# Shaping a minibinder against SpoVG

The chosen site on SpoVG, a putative septation protein from the Terrabacteria group, poses a mixed chemical problem. Its strands and loops expose backbone groups that need hydrogen-bond partners, alongside hydrophobic side chains scattered among charged ones. A binder must cover the greasy patches without leaving polar groups buried and unpaired.

Target sequence: MEVTDVRIKRVENEGRMKAIVSVTFDDEFVVHDIRIIEGDKGLFIAMPSRKTSSGHFRDVAHPINSAARAKIEEAVLKQYNGEDSK

Starting 72-residue binder: SNAFEEAAQAIDDIINSGGDDDDDEGAKYSVQIASESGRFVDMPTPSKKKAKKAADYVSKNYDLAMVDIMKS

Predicted structure:
């Protein structure tokens, strides 16, 4: 599973949620509403959660291991920082 | 327990507690939280007062990477 496209919409405000991101995997599958967050230790990605009909909050999508999370985060932040450099 | 889910539930309870504002035809505000484990939720409300109450409460009571109020 490889990240094959990253689309970034920057948020123009003073909040700590800096961008909304769509990530495409293997040119076949896209996850929307991934967020770039400015935390105390720097930028990280966060996966979207929503309230279910049962009243609980569940992730819409998430990486199931640390290697998958790191791969997605590295690709997203590399592009975000590259676009911000200008 | 799961601090992110507990915080999200507390926000939900606060923003849906009591009488709603007269102007609830669409959210004007949202409470946003993120965990250090990489979870994010956006919880809309028409009430600035409830959004502030919820954000203040979860900031004090839960260990979150981010708590913000955004105007939609």
């Amino acid at each position: 599973m490889e990240v094959t496209d990253v689309r970034i919409k920057r948020v123009e405000n003073e909040g700590r949620m800096k961008a909304i991101v769509s990530v495409t995997f293997d040119d076949e599958f896209v996850v929307h509403d991934i967020r770039i967050i400015e935390g105390d230790k720097g930028l990280f990605i966060a996966m979207p959660s929503r309230k279910t009909s049962s009243g609980h909050f569940r992730d819409v999508a998430h990486p199931i291991n640390s290697a998958a999370r790191a791969k997605i985060e590295e690709a997203v932040l590399k592009q975000y920082n590259g676009e911000d450099s200008k | 327990s799961n601090a992110f889910e507990e915080a999200a539930q507390a926000i939900d309870d606060i923003i849906n507690s009591g009488g709603d504002d007269d102007d609830d035809e669409g959210a004007k505000y949202s409470v946003q939280i993120a965990s250090e484990s990489g979870r994010f939720v956006d919880m809309p409300t028409p009430s600035k007062k409830k959004a502030k109450k919820a954000a203040d409460y979860v900031s004090k009571n839960y260990d979150l990477a981010m708590v913000d109020i955004m105007k939609s």

All structures and effects on binding here are computed predictions, not measurements. Each mutant is compared with the parent sequence, the best design so far, and all changes are in the binder.

## p.Gln9Ile

This change in helix 1 is predicted to leave binding about the same. Binder Gln9 grazes target Gly55 and Phe57, whereas isoleucine rests against the Phe57 ring. Binder Glu5 also gains hydrogen bonds to target His56 and the Phe57 backbone. The added contacts bring no evident benefit, and the parent sequence stays.

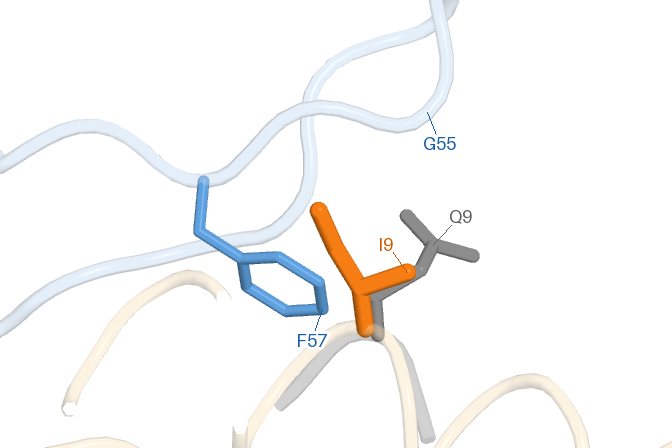
The p.Gln9Ile change near target Gly55 and Phe57, with the old side chain gray, the new one orange and target residues blue. In every panel, a dashed line is a polar contact in that particular model; only those that persist from model to model count as bonds in the text.

## p.Gln32Ile + p.Ser37Trp + p.Phe40Trp

Together, these changes are predicted to diminish binding sharply. In the parent sequence, Phe40 on strand 2 lies against target Met17, Arg35, Ile37 and Ala46, and pairs its backbone with target Met47 and Ser49. Binder Gln32 and Ser37 only skim target Met17 and Arg69, respectively. The mutant cannot be placed reliably; tryptophan may be too bulky, but no single change can be blamed.

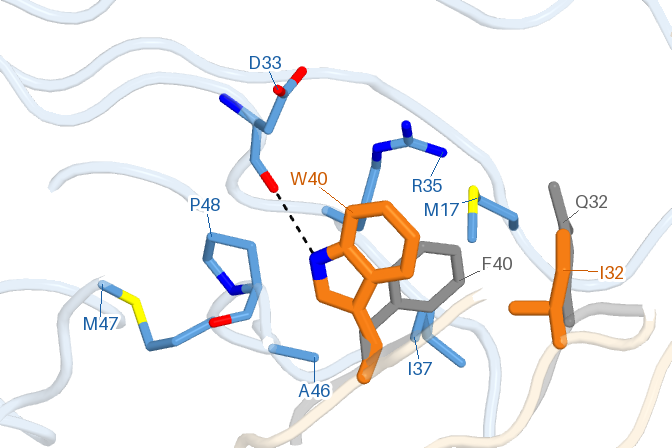
Changes p.Phe40Trp + p.Gln32Ile beside target Met17, Arg35, Ile37 and Ala46.

## p.Ala34Met + p.Gly38Trp + p.Arg39Val

Predicted binding falls steeply, and no dependable complex emerges. Beforehand, binder Ala34 touches target Ile37, binder Gly38 pairs with the backbone of target Met47, and binder Arg39 forms a salt bridge with target Asp59. Enlarging the small residues while removing the charge plausibly disrupts this close fit.

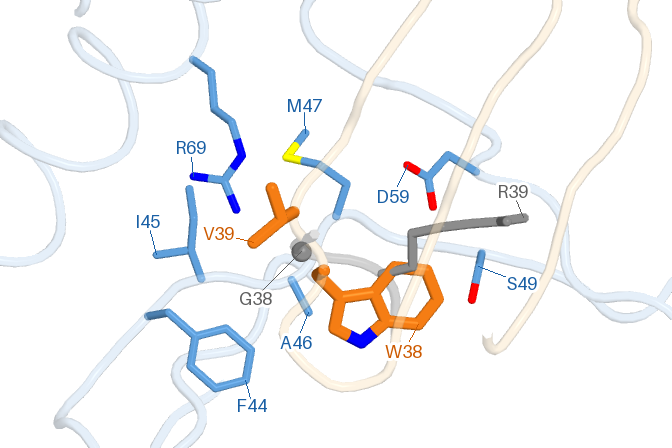
Changes p.Gly38Trp + p.Arg39Val near target Phe44, Met47 and Asp59.

## p.Asp22Glu + p.Asp56Arg + p.Asp68Gln

This combination is predicted to boost binding. On binder strand 3, Gln68 keeps the aspartate's hydrogen bond to the target Arg16 backbone, while its packing shifts from Arg16 to target Gly15. A longer, neutral amide may suit this loop. Binder positions 22, in a loop, and 56, in helix 2, make no lasting target contact, though indirect contributions remain possible. All three changes enter the parent sequence.

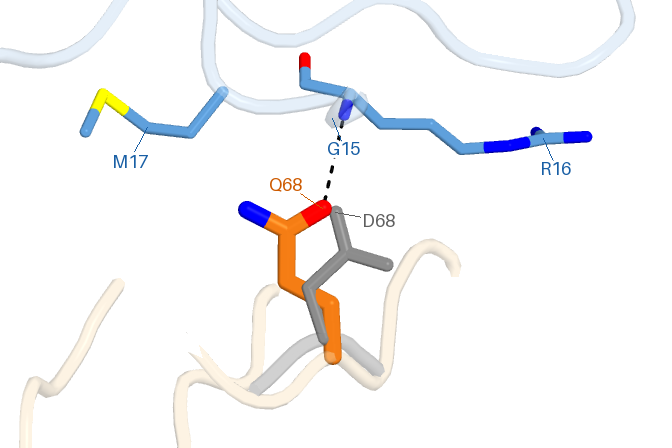
The p.Asp68Gln change beside target Gly15, Arg16 and Met17.

## p.Lys28Ile + p.Gln32Leu + p.Val41Ala

Binding is predicted to diminish greatly in this mutant. Binder loop position 28 stays off the interface, and Leu32 settles against target Met17. On binder strand 2, Ala41 retains target Phe57 but loses valine's contact with Ser49. Helix 1 also loses packing, between Phe4 and target Ser49 and between Asp12 and target Lys51 and Phe57. Valine may brace this region, although its role is not isolated.

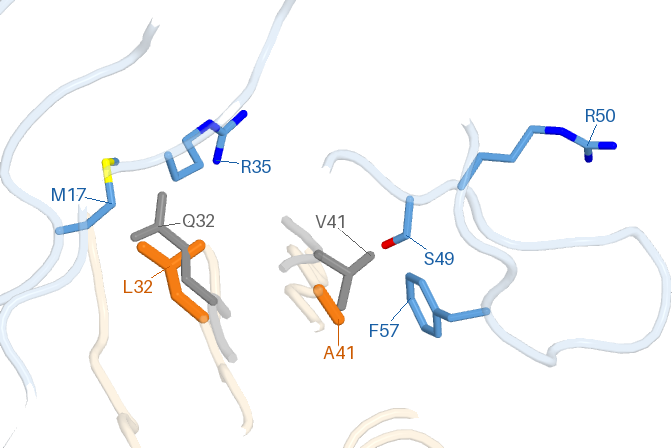
Changes p.Val41Ala + p.Gln32Leu with target Met17, Ser49 and Phe57.

## p.Glu5Gln

Neutralizing this helix 1 residue is predicted to diminish binding severely. Binder Glu5 only brushes target Phe57, while glutamine meets target His56 and hydrogen-bonds to the Phe57 backbone. Binder Arg39 gains a bond to that backbone too. These gains do not explain the result.

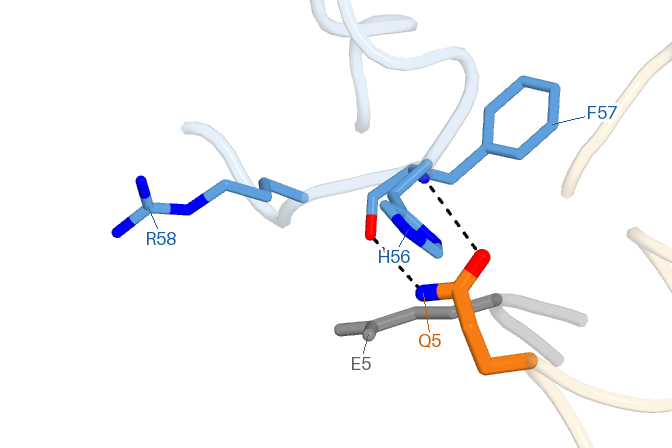
The p.Glu5Gln change near target His56, Phe57 and Arg58.

## p.Asp12Ser + p.Ser37Gln + p.Met66Ile

A large loss of binding is predicted, with the binder's placement uncertain. In the parent sequence, Asp12 forms a salt bridge with target Lys51, the Ser37 backbone bonds to target Arg69, and Met66 spans target Arg16, Met17 and Ile37. The lost charge, the altered loop or isoleucine's rigid branching could each contribute.

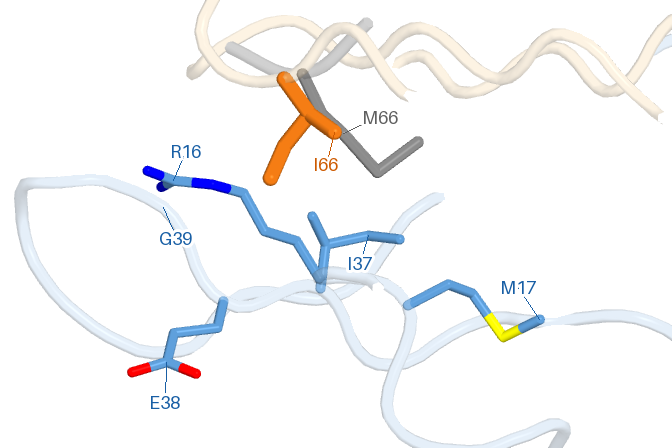
The p.Met66Ile change beside target Arg16, Met17 and Ile37.

## p.Met70Leu

This swap on strand 3 is predicted to diminish binding markedly. Binder Met70 rests on target Asn13, which leucine scarcely reaches. Methionine's longer, flexible chain may matter more here than hydrophobicity alone.

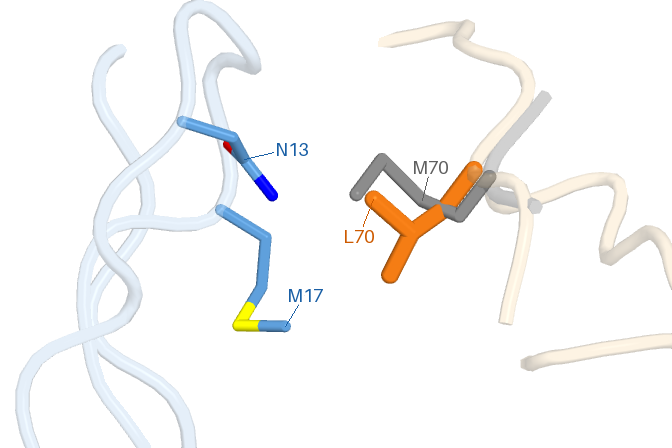
The p.Met70Leu change with target Asn13 and Met17.

## p.Phe4Arg + p.Ser37Arg + p.Phe40Ile

Computed binding drops heavily, leaving no trustworthy arrangement of the two chains. The binder gives up the Phe4 ring against target Ser49 and the Phe40 ring at the strand pairing. Its new Arg37 may also repel target Arg69, but these effects cannot be separated.

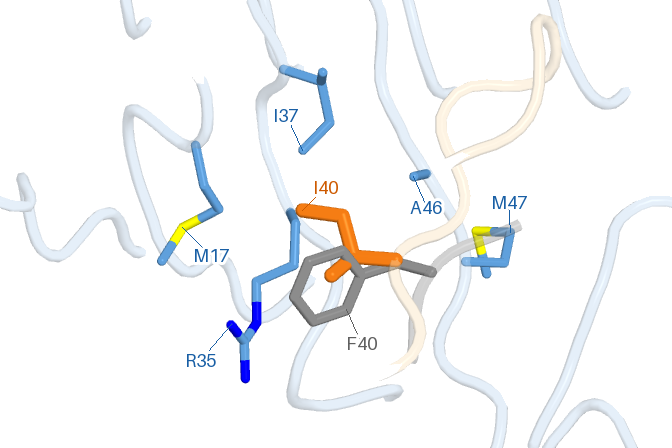
The p.Phe40Ile change, overlaid on the parent's pose, near target Met17, Arg35, Ile37 and Ala46.

## p.Ile11Thr + p.Ser37Glu + p.Met70Leu

These changes are predicted to diminish binding strongly, and the mutant's contacts are unresolved. Binder Ile11 in helix 1 has no stable target partner, and Ser37 reaches target Arg69 through its backbone. Since p.Met70Leu is damaging alone, it may account for much of the loss.

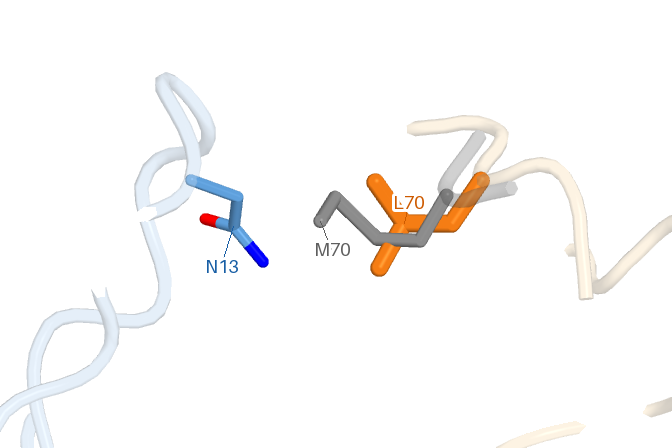
The p.Met70Leu change beside target Asn13.

## p.Gln9Asn + p.Arg56Lys + p.Gln68Glu

Predicted binding holds roughly steady. Binder Asn9 stays at the fringe, and Lys56 stays off the interface. Binder Glu68 keeps the bond to the target Arg16 backbone and lies against target Gly15 and Arg16, suggesting that an acid can stand in for the amide. The parent sequence is retained.

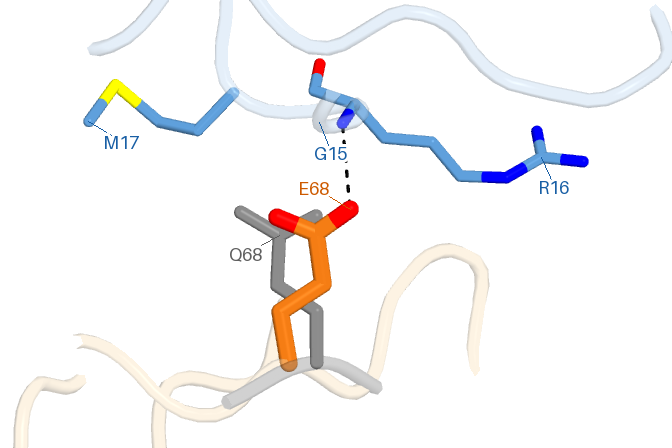
The p.Gln68Glu change with target Gly15, Arg16 and Met17.

## p.Ala65Gln

Enlarging this strand 3 residue is predicted to diminish binding drastically. Like alanine, glutamine touches target Phe44, and it adds hydrogen bonds with target Arg16 and Asp40. The contacts do not account for the loss, though moving an amide out of water beside an aromatic ring may be costly.

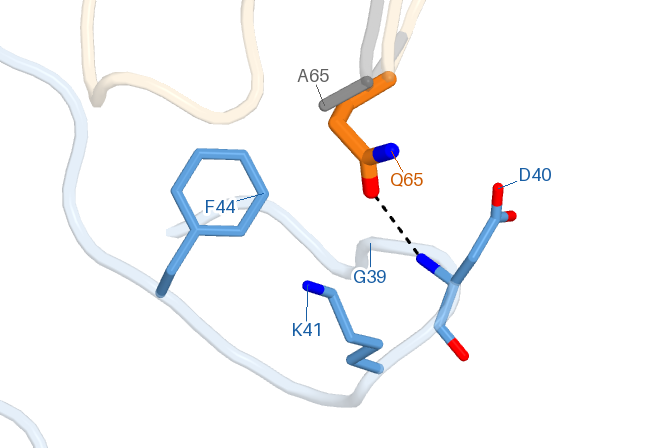
The p.Ala65Gln change near target Asp40 and Phe44.

## p.Gln68Ile

With isoleucine here, binding is expected to be far weaker, and the binder finds no convincing position. Aspartate, glutamine and glutamate all hydrogen-bond to the target Arg16 backbone. Isoleucine's side chain cannot, which is a likely cause.

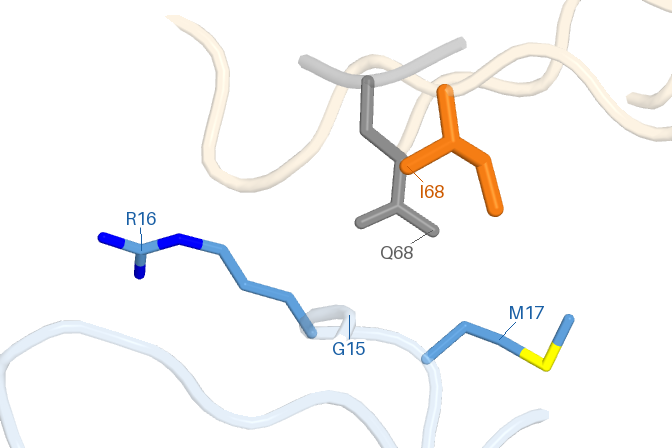
The p.Gln68Ile change beside target Gly15, Arg16 and Met17.

## p.Phe40Tyr

Adding a hydroxyl to this ring is predicted to diminish binding. Tyrosine preserves the backbone pairing and gains a hydrogen bond to target Arg35, but loses packing against target Met17 and Ile37. Binder Gln68 also slips off target Gly15. The more polar ring probably sits differently, at a cost the new bond does not repay.

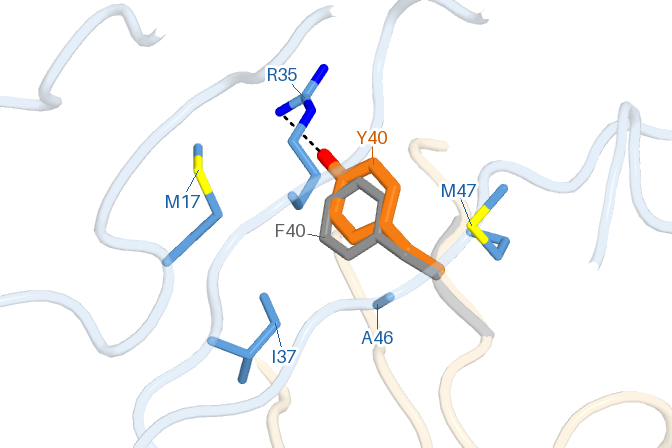
The p.Phe40Tyr change among target Met17, Arg35, Ile37 and Ala46.

## p.Phe4Tyr

The same addition in helix 1 is predicted to diminish binding sharply. Binder Phe4 leans on target Ser49, but the tyrosine mutant yields no reliable complex. There may be no room or partner for the hydroxyl.

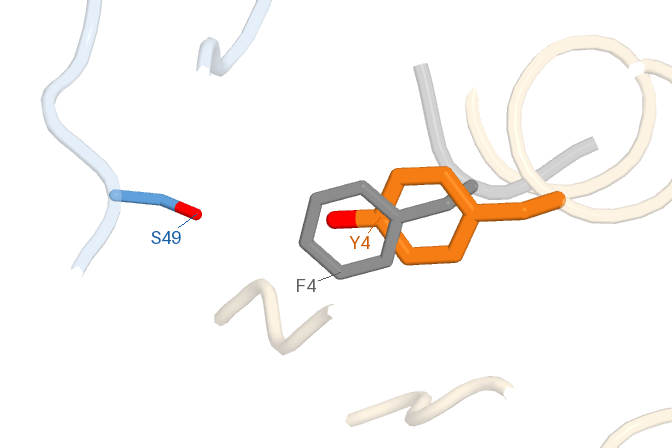
The p.Phe4Tyr change next to target Ser49.

## p.Met43Tyr

Modelled binding declines steeply with this strand 2 change, and the docking becomes uncertain. Binder Met43 nestles against target Phe57, a fit that a broad, rigid ring presumably cannot reproduce.

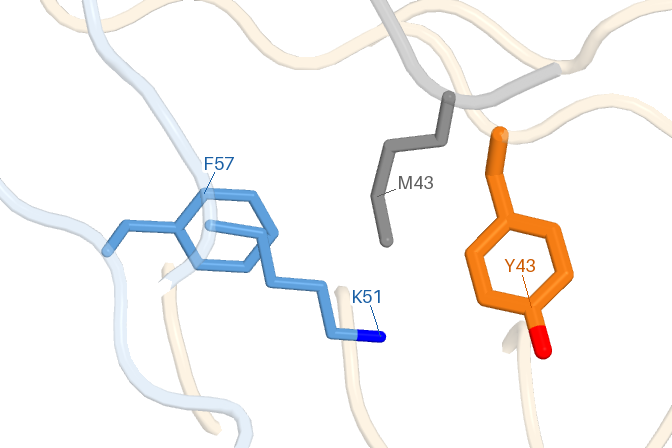
The p.Met43Tyr change near target Lys51 and Phe57.

## p.Phe40Met

Methionine here is predicted to diminish binding greatly, with no well-defined bound position. Though hydrophobic, it lacks the flat ring that binder Phe40 lays beside target Arg35 and Ala46. Taken with the tyrosine mutant, this suggests that both shape and polarity matter.

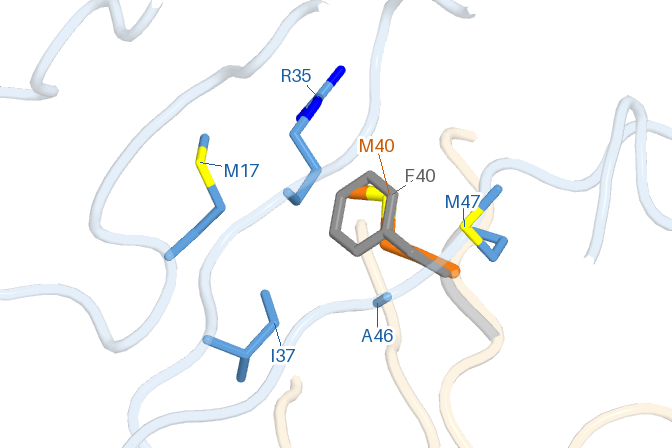
The p.Phe40Met change with target Met17, Arg35, Ile37 and Ala46.

## p.Arg39Gly

Removing this side chain is predicted to diminish binding severely. The salt bridge to target Asp59 disappears, as does the backbone bond between binder Gly38 and target Met47. Binder Phe40 and Met66 lose target Ala46 and Met17, respectively, and new contacts with target Phe44 and Arg69 do not compensate. Glycine's flexibility probably loosens strand 2.

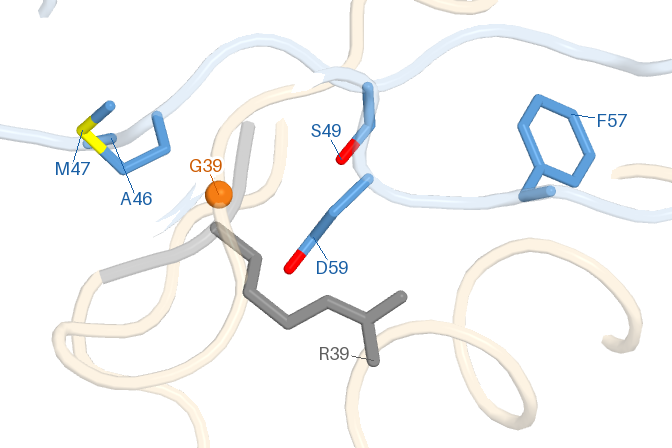
The p.Arg39Gly change near target Met47, Ser49 and Asp59.

## p.Gln32Leu

On its own, this strand 1 change is predicted to boost binding, and it is kept. Binder Gln32 merely skims target Met17 and Arg35, whereas leucine gives Met17 a hydrophobic partner, the likely source of the gain. Binder Phe40 releases Met17, while binder Gln68 gains a hydrogen bond to its backbone. The earlier loss with Leu32 therefore probably reflects its companions, p.Lys28Ile + p.Val41Ala.

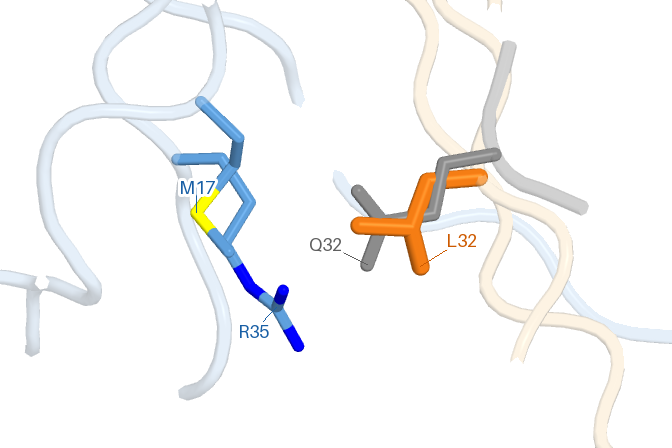
The p.Gln32Leu change beside target Met17 and Arg35.

## What SpoVG asks of a binder

The best design overall carries p.Asp22Glu + p.Gln32Leu + p.Asp56Arg + p.Asp68Gln and is predicted to bind better than the start, with a confidently modelled interface.

Final sequence: SNAFEEAAQAIDDIINSGGDDEDDEGAKYSVLIASESGRFVDMPTPSKKKAKKAARYVSKNYDLAMVQIMKS

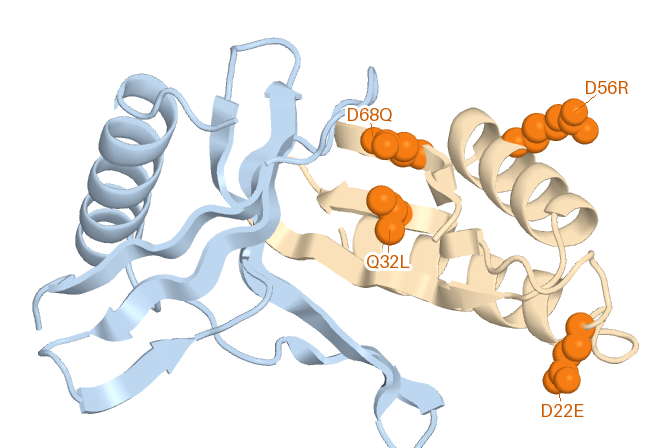
The final complex, with the target pale blue, the binder pale orange and side chains that differ from the start as orange spheres.

The predictions favor a binder strand that pairs with the backbone of target Met47 and Ser49 through Gly38 and Phe40. Along that strand, they prefer phenylalanine at 40 against target Arg35 and Ala46, and arginine at 39 opposite target Asp59. Binder Phe4, Ala8, Val41 and Met43 cover the surface around target Ser49 and Phe57, while binder Asp12 pairs with target Lys51.

At the target loop around Met17, they favor leucine at binder position 32, methionine at 70 alongside the retained Met66, and a hydrogen-bonding side chain such as glutamine at 68. Small alanine at binder position 65 suits target Phe44.

The predictions argue against hydroxyls on binder Phe4 or Phe40, methionine at 40, glycine at 39, tyrosine at 43, isoleucine at 68 and leucine at 70. They also disfavor glutamine at 5 or 65, where extra hydrogen bonds accompany much weaker computed binding.